# Replacements in a minibinder against a DUF7793 protein

The target is a DUF7793 domain-containing protein from Imperialibacter.

Target sequence: MIENQYIKIWVEDNIMFGYYKVDEVSLEVANHMITTRVEACGEKTYPFLGDVSSVKTITKDARSAFAEGEGIKNMNACALVVGSPVNRLLGNFFLSVSKPTIPTRLFTSQEDALSWLSTFKKEKVD

Starting binder: MKYTPEEKAEIRKQAAKVVRFMRKASRAYKKYKAAGNEKEAEEVKKLFFSFLDHYQYLLKKLNQ

Computed backbone of the complex, before any changes:
Amino acid sequence: MIENQYIKIWVEDNIMFGYYKVDEVSLEVANHMITTRVEACGEKTYPFLGDVSSVKTITKDARSAFAEGEGIKNMNACALVVGSPVNRLLGNFFLSVSKPTIPTRLFTSQEDALSWLSTFKKEKVD
Amino acid sequence: MKYTPEEKAEIRKQAAKVVRFMRKASRAYKKYKAAGNEKEAEEVKKLFFSFLDHYQYLLKKLNQ
């Protein structure tokens, strides 16, 4: 488990969890969050559950940083748990604009997110 | 300087209206993208974020 002022990161049952602690995400904040997540992964790839329920705003360049490159490094699927109807609307619109290169979905409950992510834990068994 | 409960209720009503405009812009974006109308899609994308800025302004008023 790694925790700093921006994000709490841990692994449970081969899924990486991220709880985003800030309500405003600038590019500088996003880069810190991304660096923390990638360091926690080491050389392993995980399905990722991101709890973004506390996030109120995110800048355009921060959204771009999360959607590609280091933002998706060592991540084979991304489930985002949103806390409000507007964050769900914003997230769905962002996904339609950004079109992430890995499977990415929004959820209103952690249980549904975990159920969806479980299918990506088995992709490498064969 | 704080808003009365009645004034906060009106601000919340305005915020709900702005969210409806955001939903409309999001649907229009998807429709234009599917139709290959990239210019119109870009215009409604800008409109969506303009509504989002206004929504965030209204939320800040409620927290004062």

All structures here, and every gain or loss in binding, come from computation and have not been checked by experiment.

## Lys45→Trp and Phe48→Val

This mutant is a much poorer predicted binder than the starting design, which remains the template, the best design so far. In the template, binder Lys45 lies against target Phe93 and Val97, while Phe48 covers target Leu89, Leu90 and Phe93. The mutant cannot be placed reliably on the target. Valine may be too short for this hydrophobic patch, or tryptophan too bulky beside it.

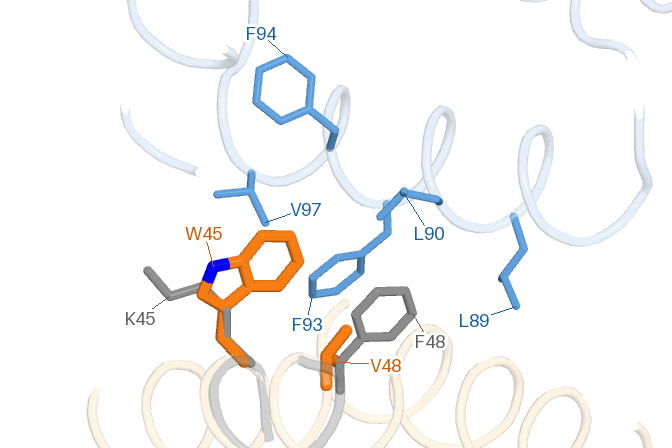
Lys45→Trp and Phe48→Val overlaid on the template complex near target Leu89, Leu90, Phe93 and Val97, with old side chains gray, new ones orange and target residues blue. Here and below, any dashes link polar atoms that lie close in one sampled model; the text follows the consensus of the predictions, so the two can differ.

## Ser26→Gln and Ser50→Asp

The pair is predicted to be severely damaging and is dropped. Binder Ser26 touches target Phe93 in the template, whereas Ser50 has no lasting partner. With no dependable model of the mutant complex, the harm cannot be assigned to either the longer side chain or the new charge.

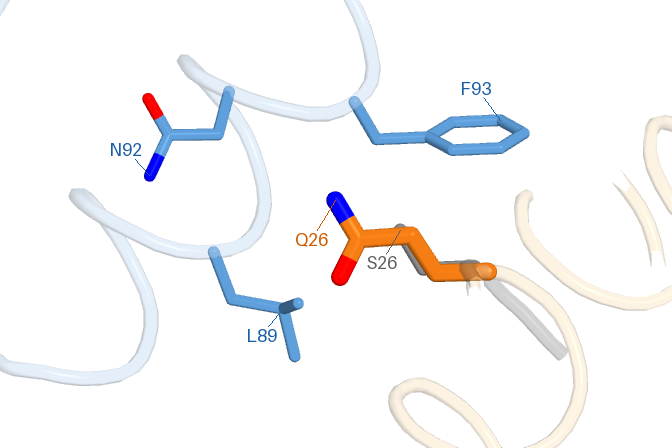
Ser26→Gln beside target Leu89, Asn92 and Phe93.

## Lys30→Tyr and Asn63→Lys

The modelled interface improves, and this mutant becomes the template. Neither original residue holds a steady contact. Now binder Tyr30 rests against target Ser96, and Lys63 forms a salt bridge with target Asp23. Binder Phe49 also reaches target Val97. An added ring and a complementary charge plausibly extend the interface, though their shares of the gain are unknown.

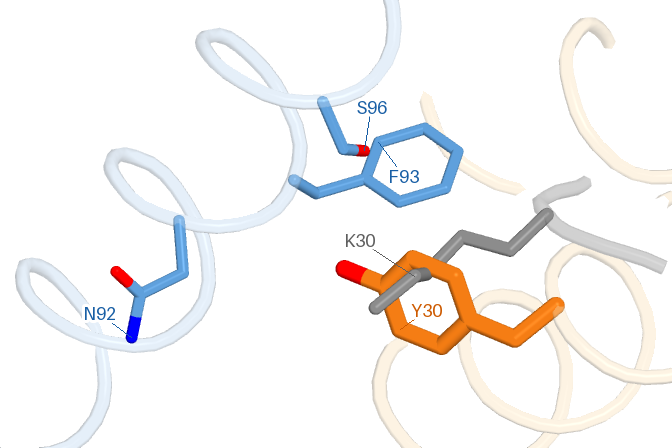
Lys30→Tyr with target Asn92, Phe93 and Ser96.

## Phe48→Ile, Leu59→Phe and Lys63→Glu

Together these give a far poorer predicted binder, with no trustworthy placement, and the template stays. Isoleucine lacks the broad ring that binder Phe48 lays over target Leu89, Leu90 and Phe93. Glutamate puts a like charge where Lys63 pairs with target Asp23. Either could hurt, as could extra bulk at Leu59, which only grazes target Lys56 and Thr57.

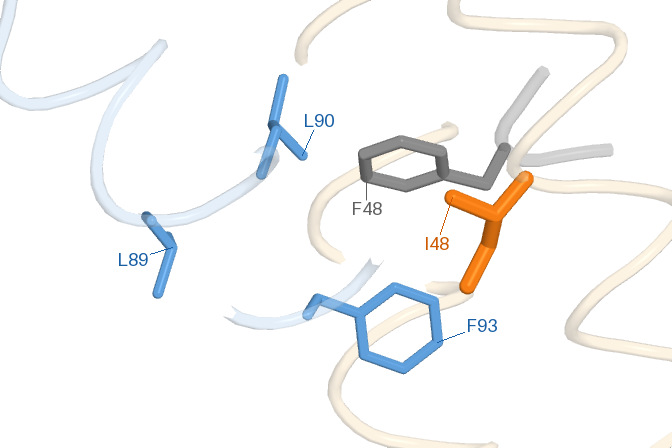
Phe48→Ile near target Leu89, Leu90 and Phe93.

## Tyr30→Glu, Leu59→His and Lys63→Asp

The modelled interface deteriorates, so none of these is kept. Binder position 30 loses target Ser96, position 59 loses its light touch on target Lys56 and Thr57, and Asp63 cannot preserve the salt bridge to target Asp23. Binder Phe49 and Gln56 also let go of target Val97 and Thr57, respectively, suggesting a wider loosening.

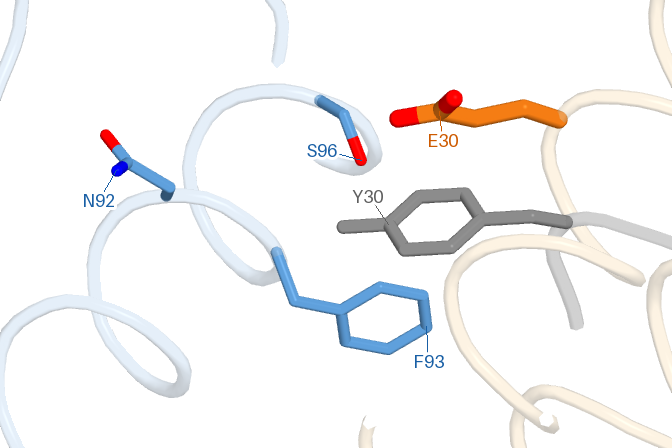
Tyr30→Glu with target Asn92, Phe93 and Ser96.

## Lys31→Arg and Lys60→Arg

These binder replacements are predicted to be advantageous and enter the template. Both preserve a positive charge. Position 31 has no steady contact before or after, and position 60 merely brushes target Glu24 with either side chain. Binder Phe49 gains a contact with target Phe94, which may help, but the replaced residues' own contacts do not explain the result.

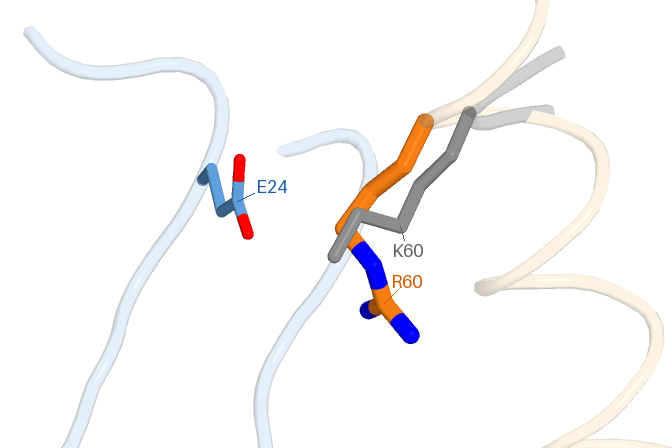
Lys60→Arg near target Glu24.

## Glu40→Asn and Asp53→Glu

Here the modelled interface deteriorates sharply, and the template is unchanged. Neither binder position engages the target consistently in the template, yet the mutant has no reliable binding arrangement. The contacts offer no explanation.

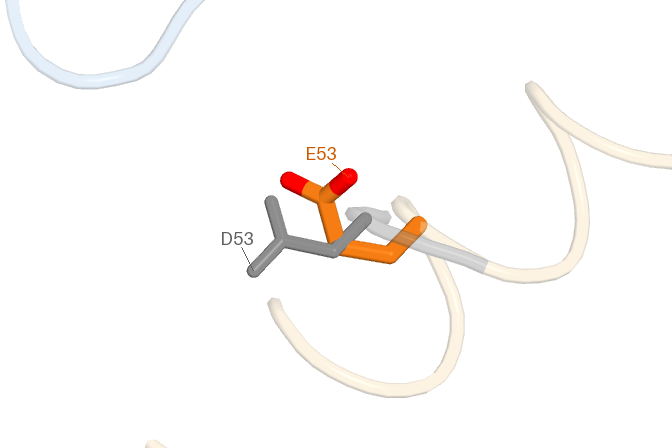
Asp53→Glu, with no target residue close enough to draw.

## Tyr29→Phe, Tyr30→Trp and Gln56→Ser

The mutant is a poorer predicted binder and is set aside. Binder Phe29 keeps tyrosine's contacts with target Phe93 and Val97. Trp30 still touches target Ser96 but loses the hydrogen bond that Tyr30 makes to it in the template. Ser56 stays against target Thr57 and hydrogen-bonds to it, giving up glutamine's bond to the backbone of target Ile58. Binder Leu59 gains contact with target Lys56. The lost hydrogen bonds may outweigh these additions.

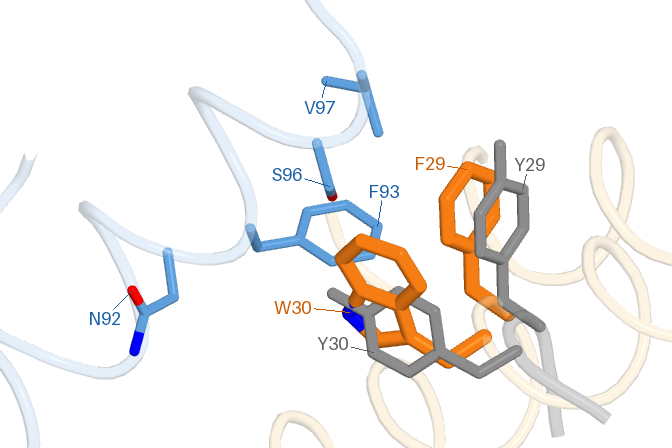
Tyr29→Phe and Tyr30→Trp around target Asn92, Phe93, Ser96 and Val97.

## Ser26→Gly and Lys45→Asp

This combination is predicted to be highly damaging and is not retained. Both original binder residues touch target Phe93, and Lys45 also meets target Val97. No credible complex emerges for the mutant. Glycine removes a side chain and can destabilize a helix, while aspartate brings a short, charged group to a hydrophobic surface that lysine's long hydrocarbon stem probably suits better.

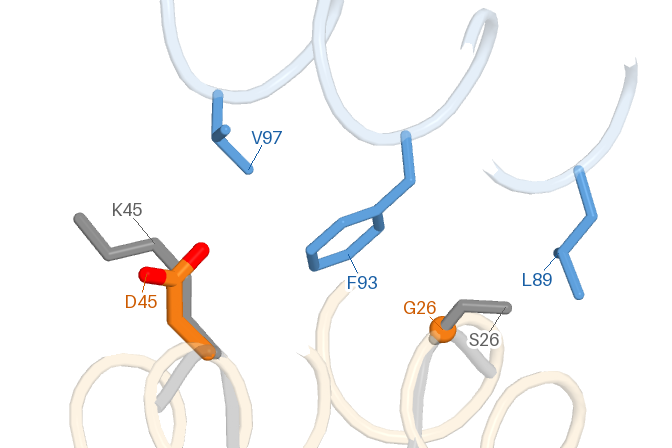
Ser26→Gly and Lys45→Asp overlaid on the template complex near target Leu89, Phe93 and Val97.

## Arg23→Glu, Tyr30→Ser and Phe48→Tyr

A much poorer predicted binder results, leaving the template in place. Binder Glu23 retains arginine's contact with target Leu89, but Ser30 no longer touches or hydrogen-bonds to target Ser96. Tyr48 keeps target Phe93 and loses Leu89 and Leu90, perhaps because its hydroxyl fits badly among leucines. Binder Phe49 also parts from target Phe94 and Val97, and Gln56 loses its bond to the target Ile58 backbone.

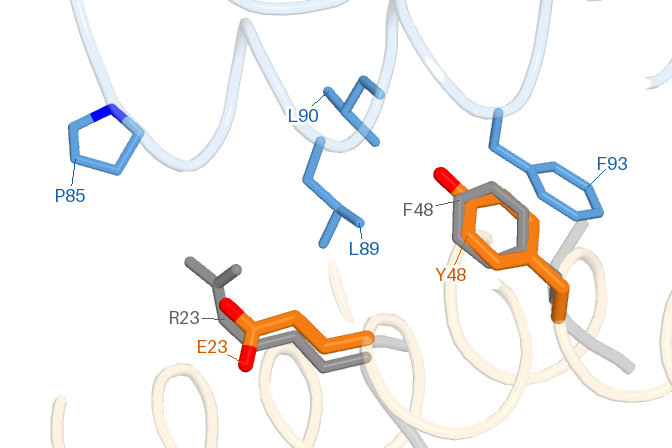
Arg23→Glu and Phe48→Tyr beside target Pro85, Leu89, Leu90 and Phe93.

## Ser26→Gln and Leu52→Ala

This mutant is a better predicted binder and takes over as the template. Binder Gln26 keeps the contact with target Phe93, and Ala52 keeps the one with target Leu90. Binder Met22 now also reaches target Val86, and Phe49 reaches target Leu90, although Tyr30 lies less closely against target Ser96. The smaller alanine may let its neighbours settle in. Ser26→Gln fared badly alongside Ser50→Asp, so either the aspartate was responsible there or the glutamine depends on its surroundings.

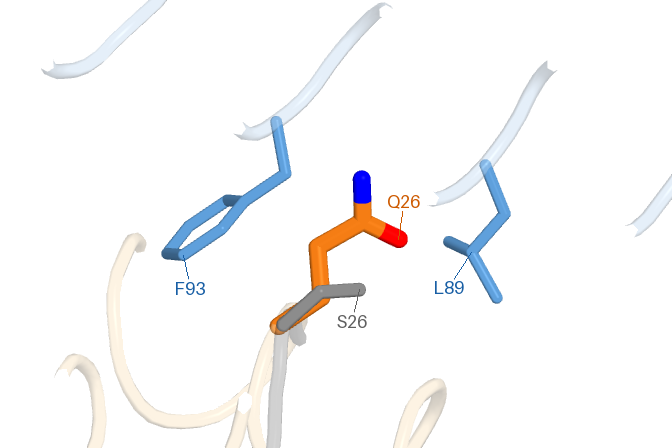
Ser26→Gln against target Leu89 and Phe93.

## Asp53→Glu, Tyr57→Asp and Leu58→Gly

The modelled interface improves, and all three replacements are carried forward. Binder Asp53 just skims target Arg63, while the longer Glu53 lightly touches target Ile58, Lys60 and Arg63. Positions 57 and 58 make no steady contact in either design. Added negative charge may suit these basic target residues, but no salt bridge appears. Asp53→Glu was also in a much poorer mutant with Glu40→Asn, so it cannot be credited alone.

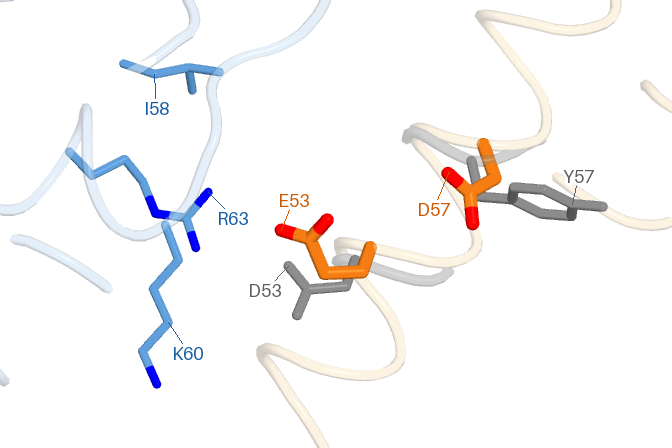
Asp53→Glu and Tyr57→Asp, with target Ile58, Lys60 and Arg63.

## Gln26→Asn and Tyr29→Phe

Though chemically conservative, the pair is predicted to be very damaging, and the template stands. Both original binder residues contact target Phe93, and Tyr29 also contacts Val97. The mutant's position on the target is unresolved. Phe29 preserved those contacts in an earlier mutant, which casts some suspicion on asparagine, a poor helix former, but that mutant also lost to its template.

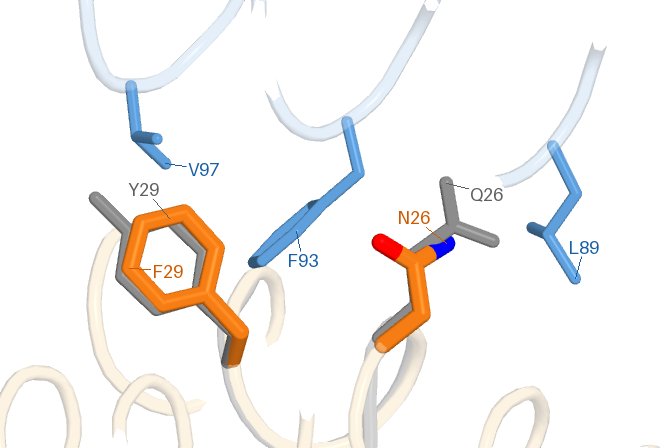
Gln26→Asn and Tyr29→Phe overlaid on the template complex near target Leu89, Phe93 and Val97.

## Tyr29→Thr and Leu59→Arg

The modelled interface deteriorates greatly, and the mutant is discarded. The binder sits differently, with Thr29 away from target Phe93 and Val97 and Arg59 away from target Lys56 and Thr57. Threonine probably cannot span the gap that tyrosine fills, and arginine may be repelled by the target's lysine.

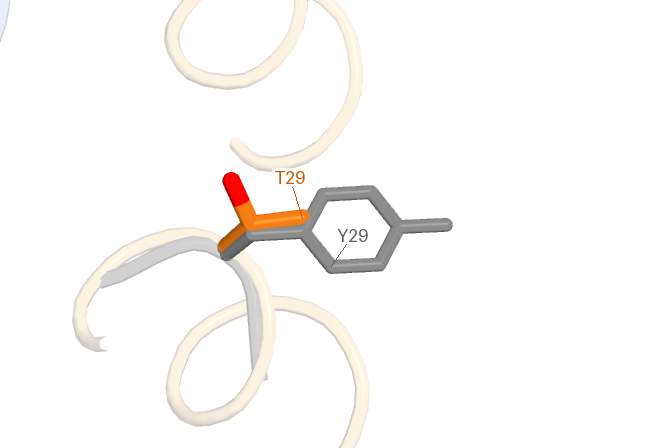
Tyr29→Thr with the old binder laid onto the new arrangement and no target residue near enough to show.

## Tyr29→Ser, Arg60→Leu and Lys63→Met

These replacements make a far poorer predicted binder with no convincing placement, so the template holds. Serine removes the binder ring that meets target Phe93 and Val97, and neutral methionine cannot form a salt bridge with target Asp23. Both are likely costs. Binder Arg60 has only glancing contacts to lose, with target Glu24, Thr57 and Thr59.

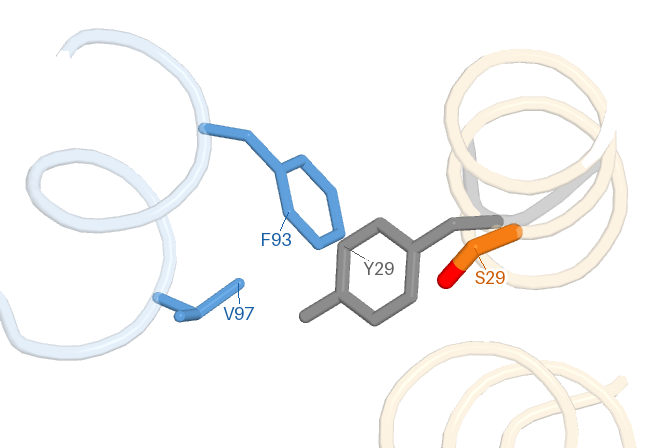
Tyr29→Ser overlaid on the template complex beside target Phe93 and Val97.

## Phe48→Val and Glu53→Leu

The prediction is for severe damage, and neither replacement is adopted. The complex can no longer be modelled with confidence. Valine again shrinks the binder side chain covering target Leu89, Leu90 and Phe93, while leucine removes a negative charge near target Lys60 and Arg63. Repeated losses point toward position 48, though it is never changed alone.

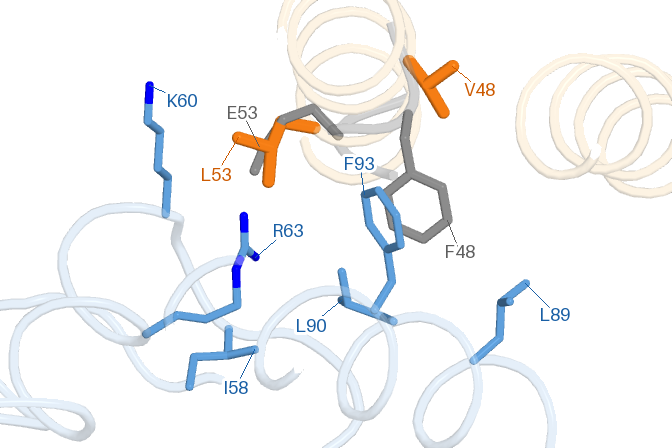
Phe48→Val and Glu53→Leu overlaid on the template complex, with target Lys60, Arg63, Leu89, Leu90 and Phe93.

## Tyr30→His and Lys45→Leu

This is a much poorer predicted binder, and the template is retained. Binder Tyr30 leans on target Phe93 and hydrogen-bonds to target Ser96, but the smaller His30 makes only faint contact with either. Leu45 keeps lysine's contacts with target Phe93 and Val97. The visible loss is thus at position 30, although removing the charge at 45 may also matter.

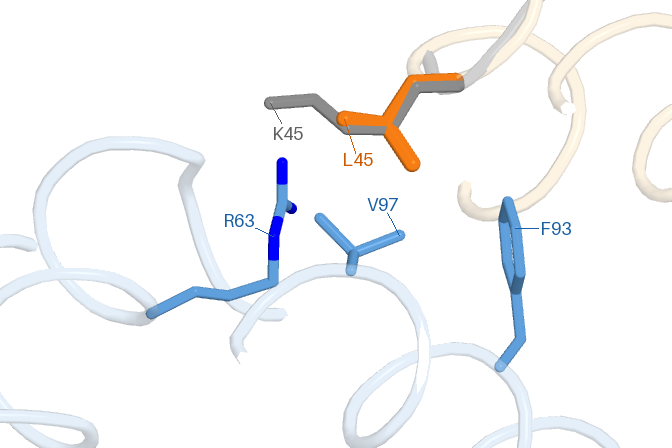
Lys45→Leu near target Arg63, Phe93 and Val97, with the old binder laid onto the new arrangement.

## Tyr29→Thr and Arg60→Tyr

The modelled interface deteriorates markedly, and the pair is rejected. The binder shifts to another arrangement, where Thr29 misses target Phe93 and Val97 and Tyr60 lacks arginine's light contacts with target Glu24, Thr57 and Thr59. Both mutants containing Thr29 move, suggesting that Tyr29 helps hold the binder in place.

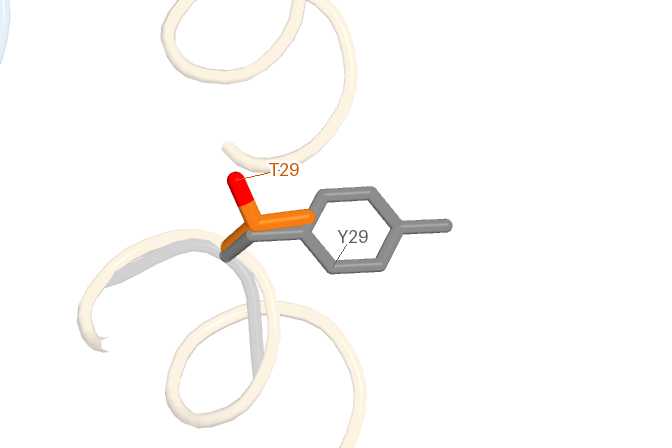
Tyr29→Thr with the old binder laid onto the shifted arrangement, where no target residue is close enough to draw.

## The best design and what the target favors

The best design is the template carrying Ser26→Gln, Lys30→Tyr, Lys31→Arg, Leu52→Ala, Asp53→Glu, Tyr57→Asp, Leu58→Gly, Lys60→Arg and Asn63→Lys. It is a far better predicted binder than the starting design, and its interface is modelled with confidence.

Final binder: MKYTPEEKAEIRKQAAKVVRFMRKAQRAYYRYKAAGNEKEAEEVKKLFFSFAEHYQDGLRKLKQ

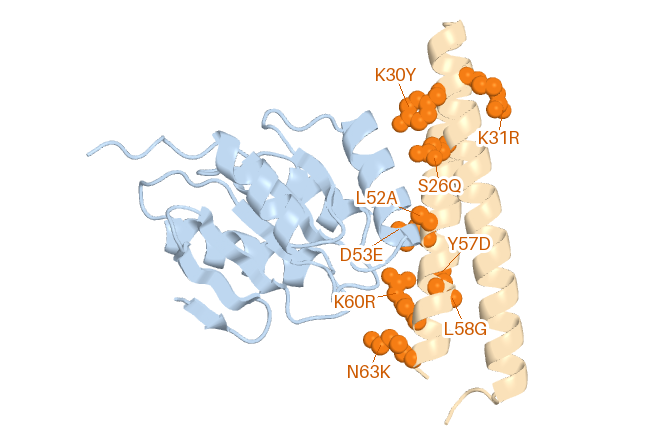
The final complex, with the target pale blue, the binder pale orange and side chains that differ from the start as orange spheres.

The predictions favor aromatic coverage of the target's hydrophobic helical surface around Phe93. Binder Phe48 covers target Leu89, Leu90 and Phe93, and Phe49 spans target Arg63, Leu90, Phe93, Phe94 and Val97. Binder Tyr29 and Lys45 meet target Phe93 and Val97, while Gln26 and Tyr30 also flank Phe93, with Tyr30 hydrogen-bonding to target Ser96. A small alanine at binder position 52 suffices against target Leu90. Binder Val19, Met22, Arg23 and Tyr55 complete the coverage around target Val86 and Leu89.

At the target's loops, the favored design uses binder Gln56 to bond to the Ile58 backbone, a nonpolar Leu59 against Lys56 and Thr57, and a positive Lys63 opposite Asp23.

Every mutant changes several residues, so lessons about single positions remain inferences. With that limit, the predictions argue against small side chains at binder position 29, acidic or neutral ones at 63, and giving up Tyr30, Lys45 or Phe48, even for another ring at 30 or 48.